# A minibinder against translation initiation factor IF-3

The binder covered a surface of translation initiation factor IF-3 from the Parcubacteria group, where helices and loops brought phenylalanine and leucine side chains together with threonines and charged residues. The design was a helical minibinder of 66 residues.

Target sequence: MQKRYRTNQYIRLSPVRVIDENGQNLGVMETPEALRIAEERGLDLIEIAPTARPPVTKIMDFGKFKYEEEKKERQQKTKQKEVELKNIRIGFTTGRHDLELKAKQTEGFLTEGNKVRIDLLLRGRQKALREFAYGKFGEFLDMIHNKEFEMEIKRTPQGFITIIKPASGNKK

Starting binder: SDEMWDILAEVMEEFGVNPKIRRKMTRNVIDWPDLIKKLSLEEFRELMEILADELIAEDEDEEEDQ

This is the structural model for those sequences.
């Protein structure tokens, strides 16, 4: 949702707190006086905190203000784009070496900051050895060292599923 | 155990598995010793039969894709 800022003649409340283009707090004044100052400087009066009492305004070129706001939004979206949910499936017949390769791949995804969904699907007679498959699923997870569980292992009629995320205890 | 190796050999002969599948079944016993030792002999036979069936089916699907 695009943020909307009231400017200049659209600012309805008075008085307002005014921050100038250099970051100086000019204090609280009646809105017409704040407008006069902005006009004298060839700038805009922008209502940046409309819910504050008194409302907070800033004297700044609106184009420059919009550019800085858009820049902040791009930086936030870039951080969000780096967090994905990756999917890893292991099989009842998957060999240990192939599981070790998948575990390294999974560690790579976690190092990049992603969450990983891991599942094992059981079919037909495999369901009779559900506990063996659970043990195999657990040994796979033990190969992955840089993890925390977002969702603990869930047992489903179709097998097992978990969601893991990067370990947070290493941030100290 | 010697009994588990005997069961493996019996299942591989019963199902007529090829050398590729024999290696995969054997690797399952070697690679997962802690899980295998928890199984009864009946459960171990069931596991080997399931693996034989699944590995044969996978091998046949690969040939059909050619």
């Amino acid at each position: 949702m695009q943020k909307r800022y009231r400017t200049n003649q659209y600012i309805r409340l008075s008085p307002v707190r005014v921050i100038d283009e250099n970051g100086q707090n000019l204090g609280v004044m009646e809105t017409p006086e704040a407008l006069r100052i902005a006009e004298e400087r060839g700038l805009d009066l922008i209502e940046i905190a409309p819910t504050a009492r008194p409302p907070v305004t800033k004297i700044m070129d609106f184009g420059k203000f919009k550019y800085e706001e858009e820049k902040k939004e791009r930086q936030q979206k870039t951080k969000q784009k780096e967090v994905e949910l990756k999917n890893i499936r292991i099989g009842f017949t998957t060999g240990r070496h192939d599981l070790e390769l998948k575990a390294k791949q999974t560690e790579g995804f976690l190092t990049e900051g992603n969450k990983v969904r891991i599942d094992l699907l059981l079919r037909g007679r495999q369901k009779a050895l559900r506990e063996f498959a659970y043990g195999k699923f657990g040994e796979f997870l033990d190969m992955i060292h840089n993890k925390e569980f977002e969702m603990e292992i869930k047992r489903t009629p179709q097998g097992f599923i978990t969601i893991i995320k990067p370990a947070s205890g290493n941030k100290k | 155990s010697d009994e588990m190796w005997d069961i493996l050999a019996e299942v591989m002969e019963e199902f007529g598995v090829n050398p590729k599948i024999r290696r995969k079944m054997t690797r399952n016993v070697i690679d997962w010793p802690d899980l295998i030792k928890k199984l009864s002999l009946e459960e171990f036979r069931e596991l080997m039969e399931i693996l034989a069936d699944e590995l044969i089916a996978e091998d046949e699907d690969e040939e059909e894709d050619q």

All structures and effects on binding described here were computed, not measured.

## Helix 4 and the helix 2 region

The binder mutation Ile50→Trp was predicted to strongly disfavor complex formation. In helix 4, Ile50 had rested against the target's Phe92, Arg125 and Gln126. Tryptophan kept Phe92 but otherwise lay against target Leu122 and Leu129, while binder Glu46 and Glu49 lost their salt bridges to Arg125. The large ring probably disturbed this charged patch, and isoleucine stayed.

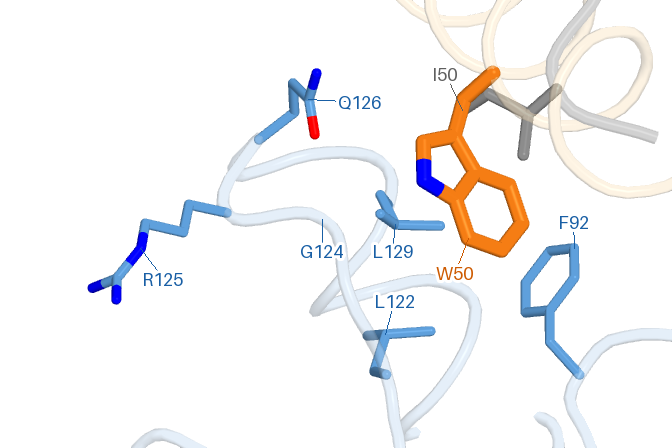
Ile50→Trp, with the old side chain in gray, the new one in orange, and target residues including Phe92, Arg125 and Leu129 in blue. Each close-up shows one of several predicted models, with close polar atoms joined by dashes; only those that persist from model to model count as bonds in the text.

Against the target, the Asn28→Tyr variant performed better in the prediction than the starting binder and became the working design. Asn28, in helix 2, had only grazed target Thr93 and Lys136. Tyrosine lay against the target's Thr93 and Phe132 and hydrogen-bonded to its Phe92 backbone and Lys136. A longer side chain with a polar tip seemed to span a gap that asparagine could not.

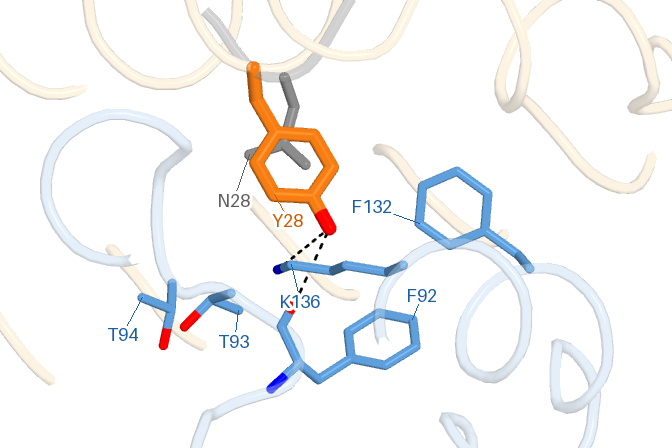
Asn28→Tyr with target Phe92, Thr93, Phe132 and Lys136.

According to the prediction, Glu43→Gln made the binder no better or worse at holding the target. Both side chains at this helix 4 position leaned on target Leu129, a contact unlikely to need a charge. Glutamate was retained.

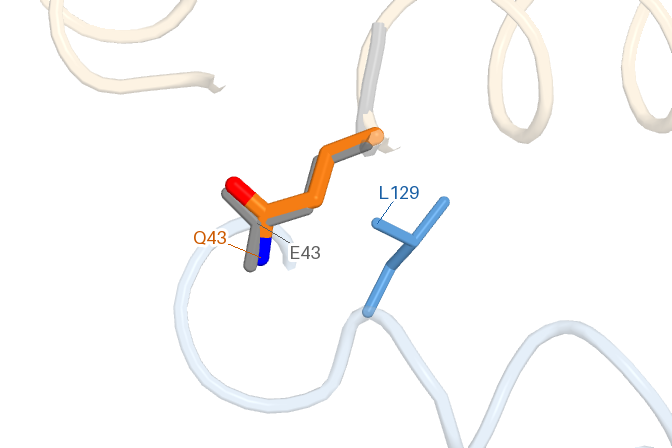
Glu43→Gln beside target Leu129.

Once Trp32→Phe was in the sequence, predicted affinity was higher, and the mutation was kept. From the loop after helix 2, tryptophan had touched target Arg96, Leu99, Lys136 and Glu139. Phenylalanine exchanged Glu139 for Gly95 and held the rest, suggesting that the smaller ring sat more snugly against the target's loop.

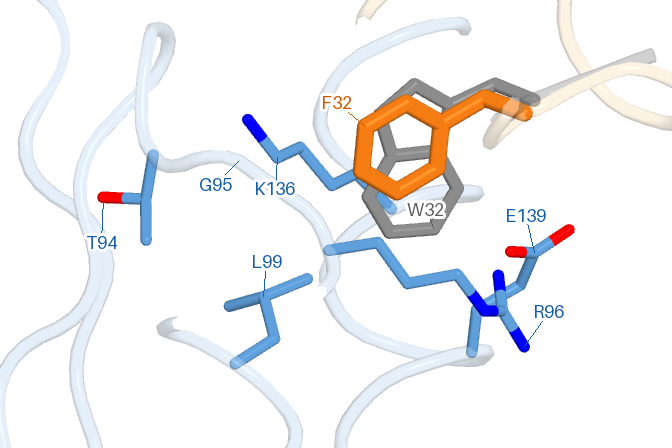
Trp32→Phe among target Gly95, Arg96, Leu99, Lys136 and Glu139.

Leu55→Phe likely favored complex formation, as modelled, and joined the working design. Leucine at this helix 4 position had made no lasting contact with the target, whereas phenylalanine reached its Thr93. The ring may have covered surface beyond the reach of leucine.

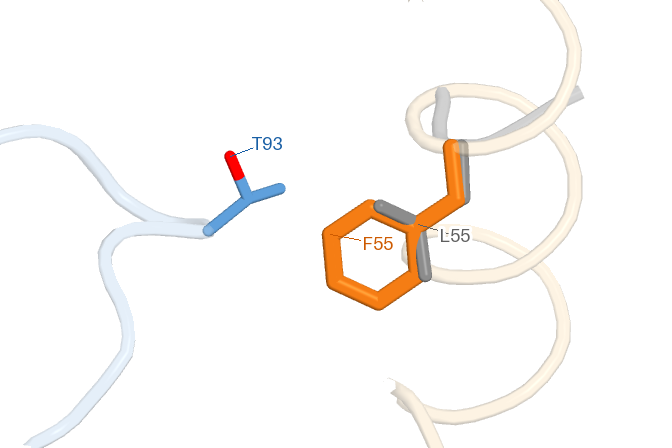
Leu55→Phe beside target Thr93.

Tried again on the updated working design, the Glu43→Gln variant performed on par with it in the prediction. Either residue still met target Leu129, and the mutation was again left out.

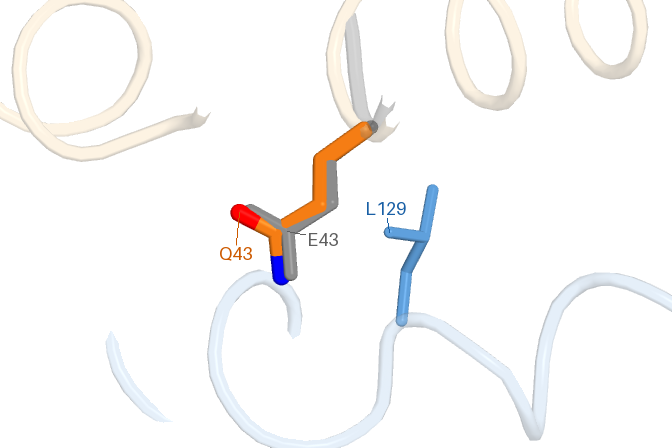
Glu43→Gln and the neighboring target residue Leu129.

According to the prediction, Glu64→Ala left the binder's hold on the target about the same. Neither residue engaged the target from the far end of helix 4, and Glu64 remained.

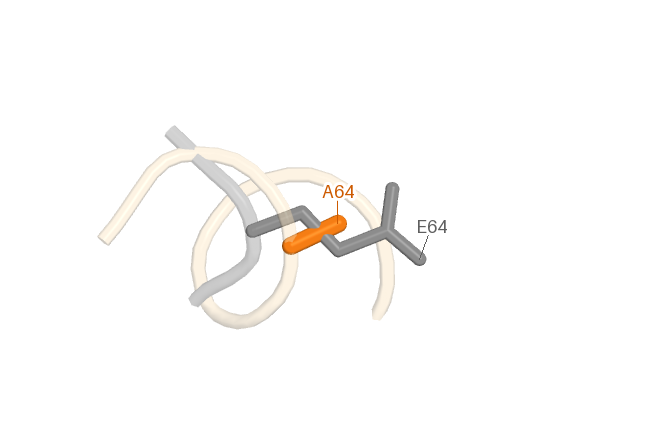
Glu64→Ala, with no target residue near enough to draw.

## The loops flanking helix 3

With Phe32→Asp in the sequence, expected affinity was far lower. Aspartate formed a salt bridge with target Arg96, but gave up the ring's contacts with Gly95, Leu99 and Lys136 and brought a negative charge close to target Glu139. The new ion pair apparently could not repay the lost nonpolar contact and added repulsion, so Phe32 stayed.

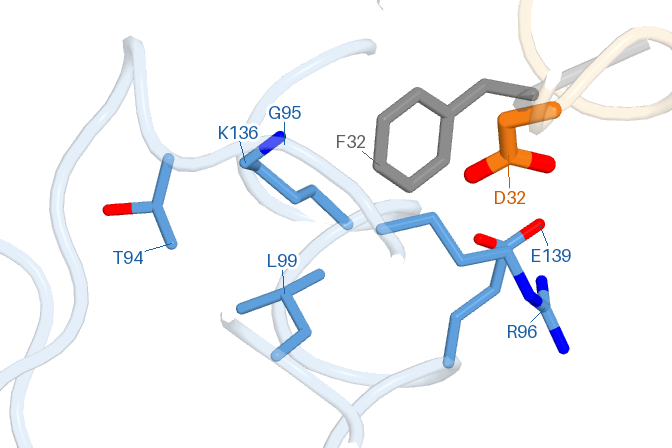
Phe32→Asp among target Gly95, Arg96, Leu99, Lys136 and Glu139.

Leu39→Asp was computed to weigh heavily against complex formation and was dropped. Leucine, in the loop after helix 3, had rested on target Phe132, which aspartate hardly reached. Replacing a hydrophobic partner with a short, charged group probably left that ring poorly covered.

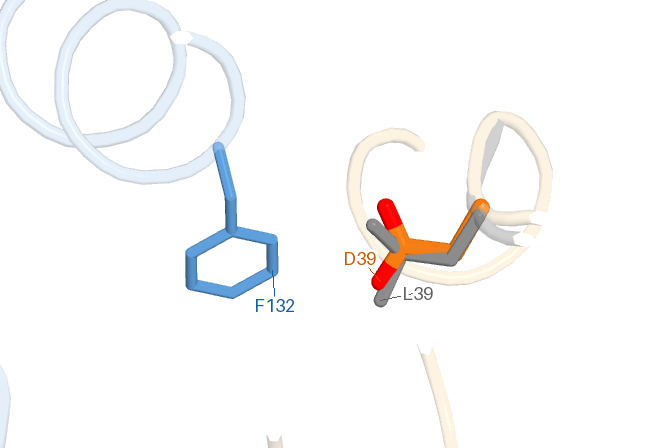
Leu39→Asp beside target Phe132.

## Around the target's Phe92–Gly95 loop

The Glu58→Tyr variant was predicted to perform about as well as the working design and was not adopted. Glu58, in helix 4, had only brushed target Thr93, and tyrosine found no consistent partner, so little was lost or gained.

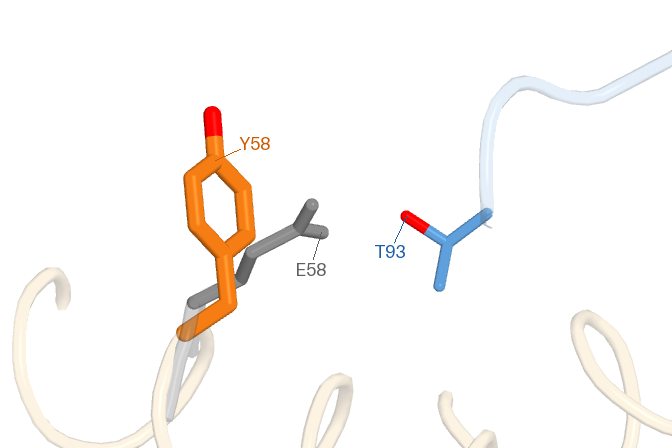
Glu58→Tyr with target Thr93.

In the prediction, Tyr28→Arg made the binder neither better nor worse at holding the target. Arginine traded tyrosine's contacts for a hydrogen bond to the target's Thr93 backbone and packing against Thr94 and Gly95. Elsewhere, binder Asp31 gained a hydrogen bond to the backbone of target Arg96, and binder Ile36 lost touch with target Phe132. These changes may have balanced out, and tyrosine was kept.

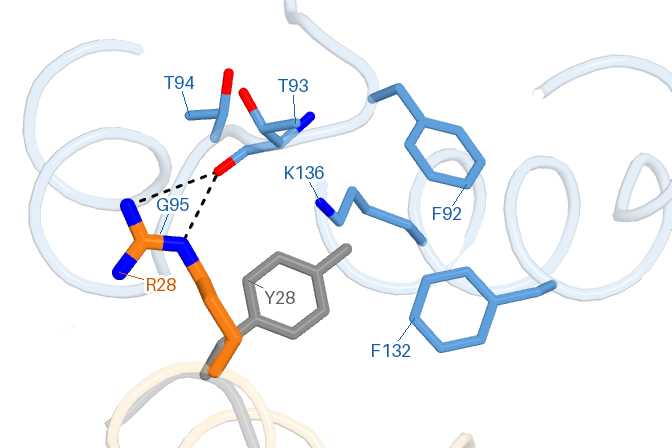
Tyr28→Arg with target Phe92 through Gly95, Phe132 and Lys136.

Once Leu47→Phe was introduced in helix 4, modelled affinity fell sharply, so leucine remained. Both residues touched target Phe92, Leu129 and Phe132, so their own contacts did not explain the drop. However, binder Phe32 parted from target Lys136, and binder Glu46 from target Leu129, hinting that the extra bulk shifted the surrounding interface.

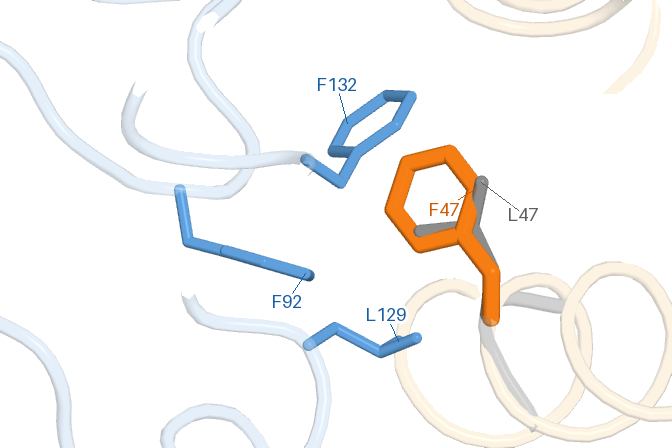
Leu47→Phe among target Phe92, Leu129 and Phe132.

## The acidic end of helix 4, and helices 3 and 2

Glu63→Gln was predicted to leave complex formation essentially unaffected and was not carried forward. Near the end of helix 4, neither the acid nor its amide made a persistent contact with the target.

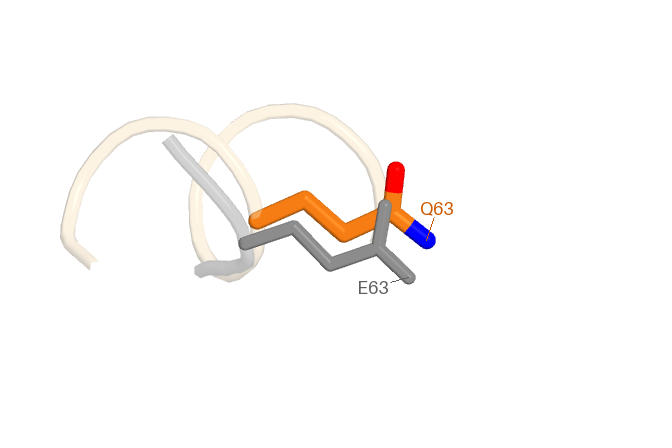
Glu63→Gln, with no target residue within drawing range.

Against the target, the Pro33→Glu variant was computed to be level with the working design. Neither residue at the start of helix 3 engaged the target directly. Binder Asp31 gained a hydrogen bond to the backbone of target Arg96 while binder Phe32 lost its contact with that arginine, possibly an even trade. Proline stayed.

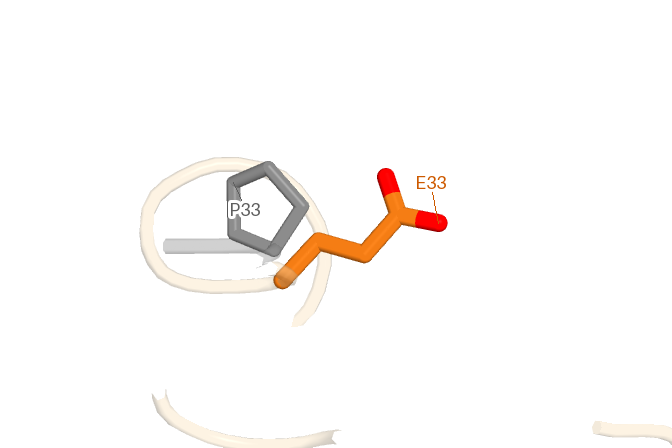
Pro33→Glu, with no target residue close enough to show.

According to the prediction, Leu35→His made the binder worse at holding the target. From helix 3, leucine had lain across target Phe132, Gly135, Lys136 and Glu139. Histidine still touched Phe132 and Gly135 and hydrogen-bonded to the Gly135 backbone and Glu139, but no longer met Lys136. The polar bonds seemed worth less than leucine's broad nonpolar fit, and the mutation was discarded.

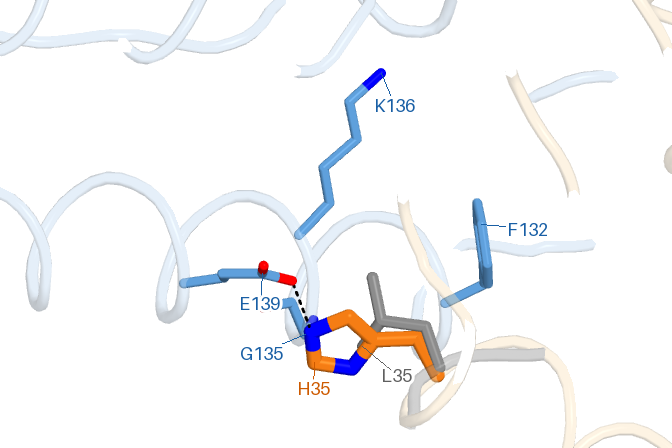
Leu35→His with target Phe132, Gly135, Lys136 and Glu139.

With Tyr28→Leu in place, predicted affinity was lower, and tyrosine was retained. Leucine lost the hydrogen bonds and only skimmed target Thr93, Phe132 and Lys136. Binder Ile36 also left Phe132, but that had happened with Arg28 at no net cost. The likelier cause was that leucine, like asparagine, made no hydrogen bond to the target loop's backbone, as tyrosine and arginine both did.

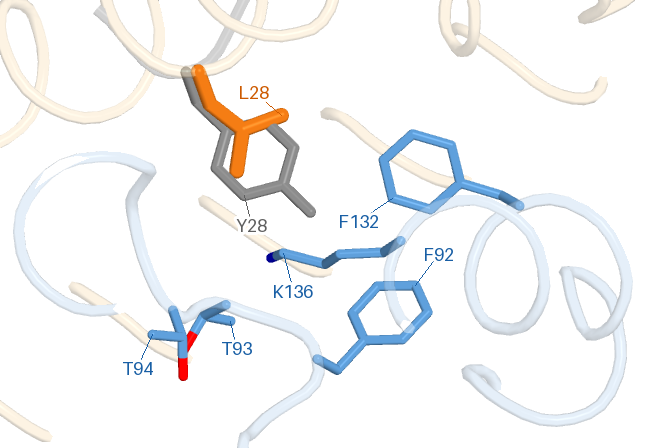
Tyr28→Leu with target Phe92, Thr93, Phe132 and Lys136.

## The whole interface

The best design carried Asn28→Tyr, Trp32→Phe and Leu55→Phe. It was predicted to bind far better than the starting binder, and its interface was modelled with confidence.

Final binder: SDEMWDILAEVMEEFGVNPKIRRKMTRYVIDFPDLIKKLSLEEFRELMEILADEFIAEDEDEEEDQ

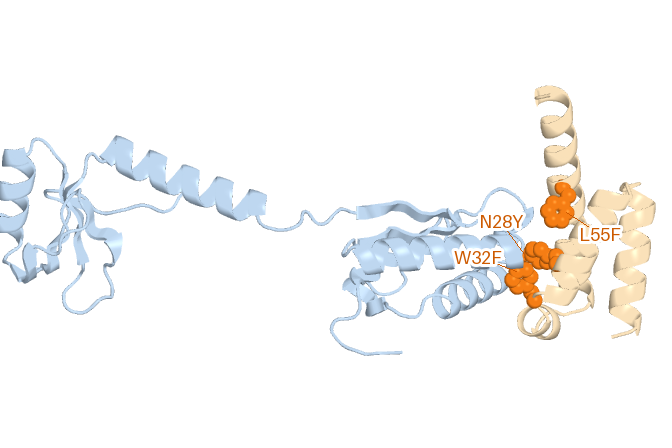
The final complex, with the target in pale blue, the binder in pale orange, and the mutated side chains Tyr28, Phe32 and Phe55 as orange spheres.

The predictions favored a binder that covered the target's Phe92, Leu129 and Phe132 with medium-sized aliphatic side chains: leucine at binder positions 35, 39 and 47, and isoleucine at 50. Along the target's Phe92–Gly95 loop, they favored phenylalanine at binder positions 32 and 55 and a long hydrogen-bond donor, tyrosine or arginine, at 28. The binder's Glu46, Glu49 and Asp53 paired with target Arg125, although they were never mutated.

The substitutions tried at binder positions 33, 43, 58, 63 and 64 made little predicted difference. The predictions argued against aromatic bulk at 47 or 50, aspartate at 32 or 39, histidine at 35, and side chains at 28 unable to hydrogen-bond with the target's backbone.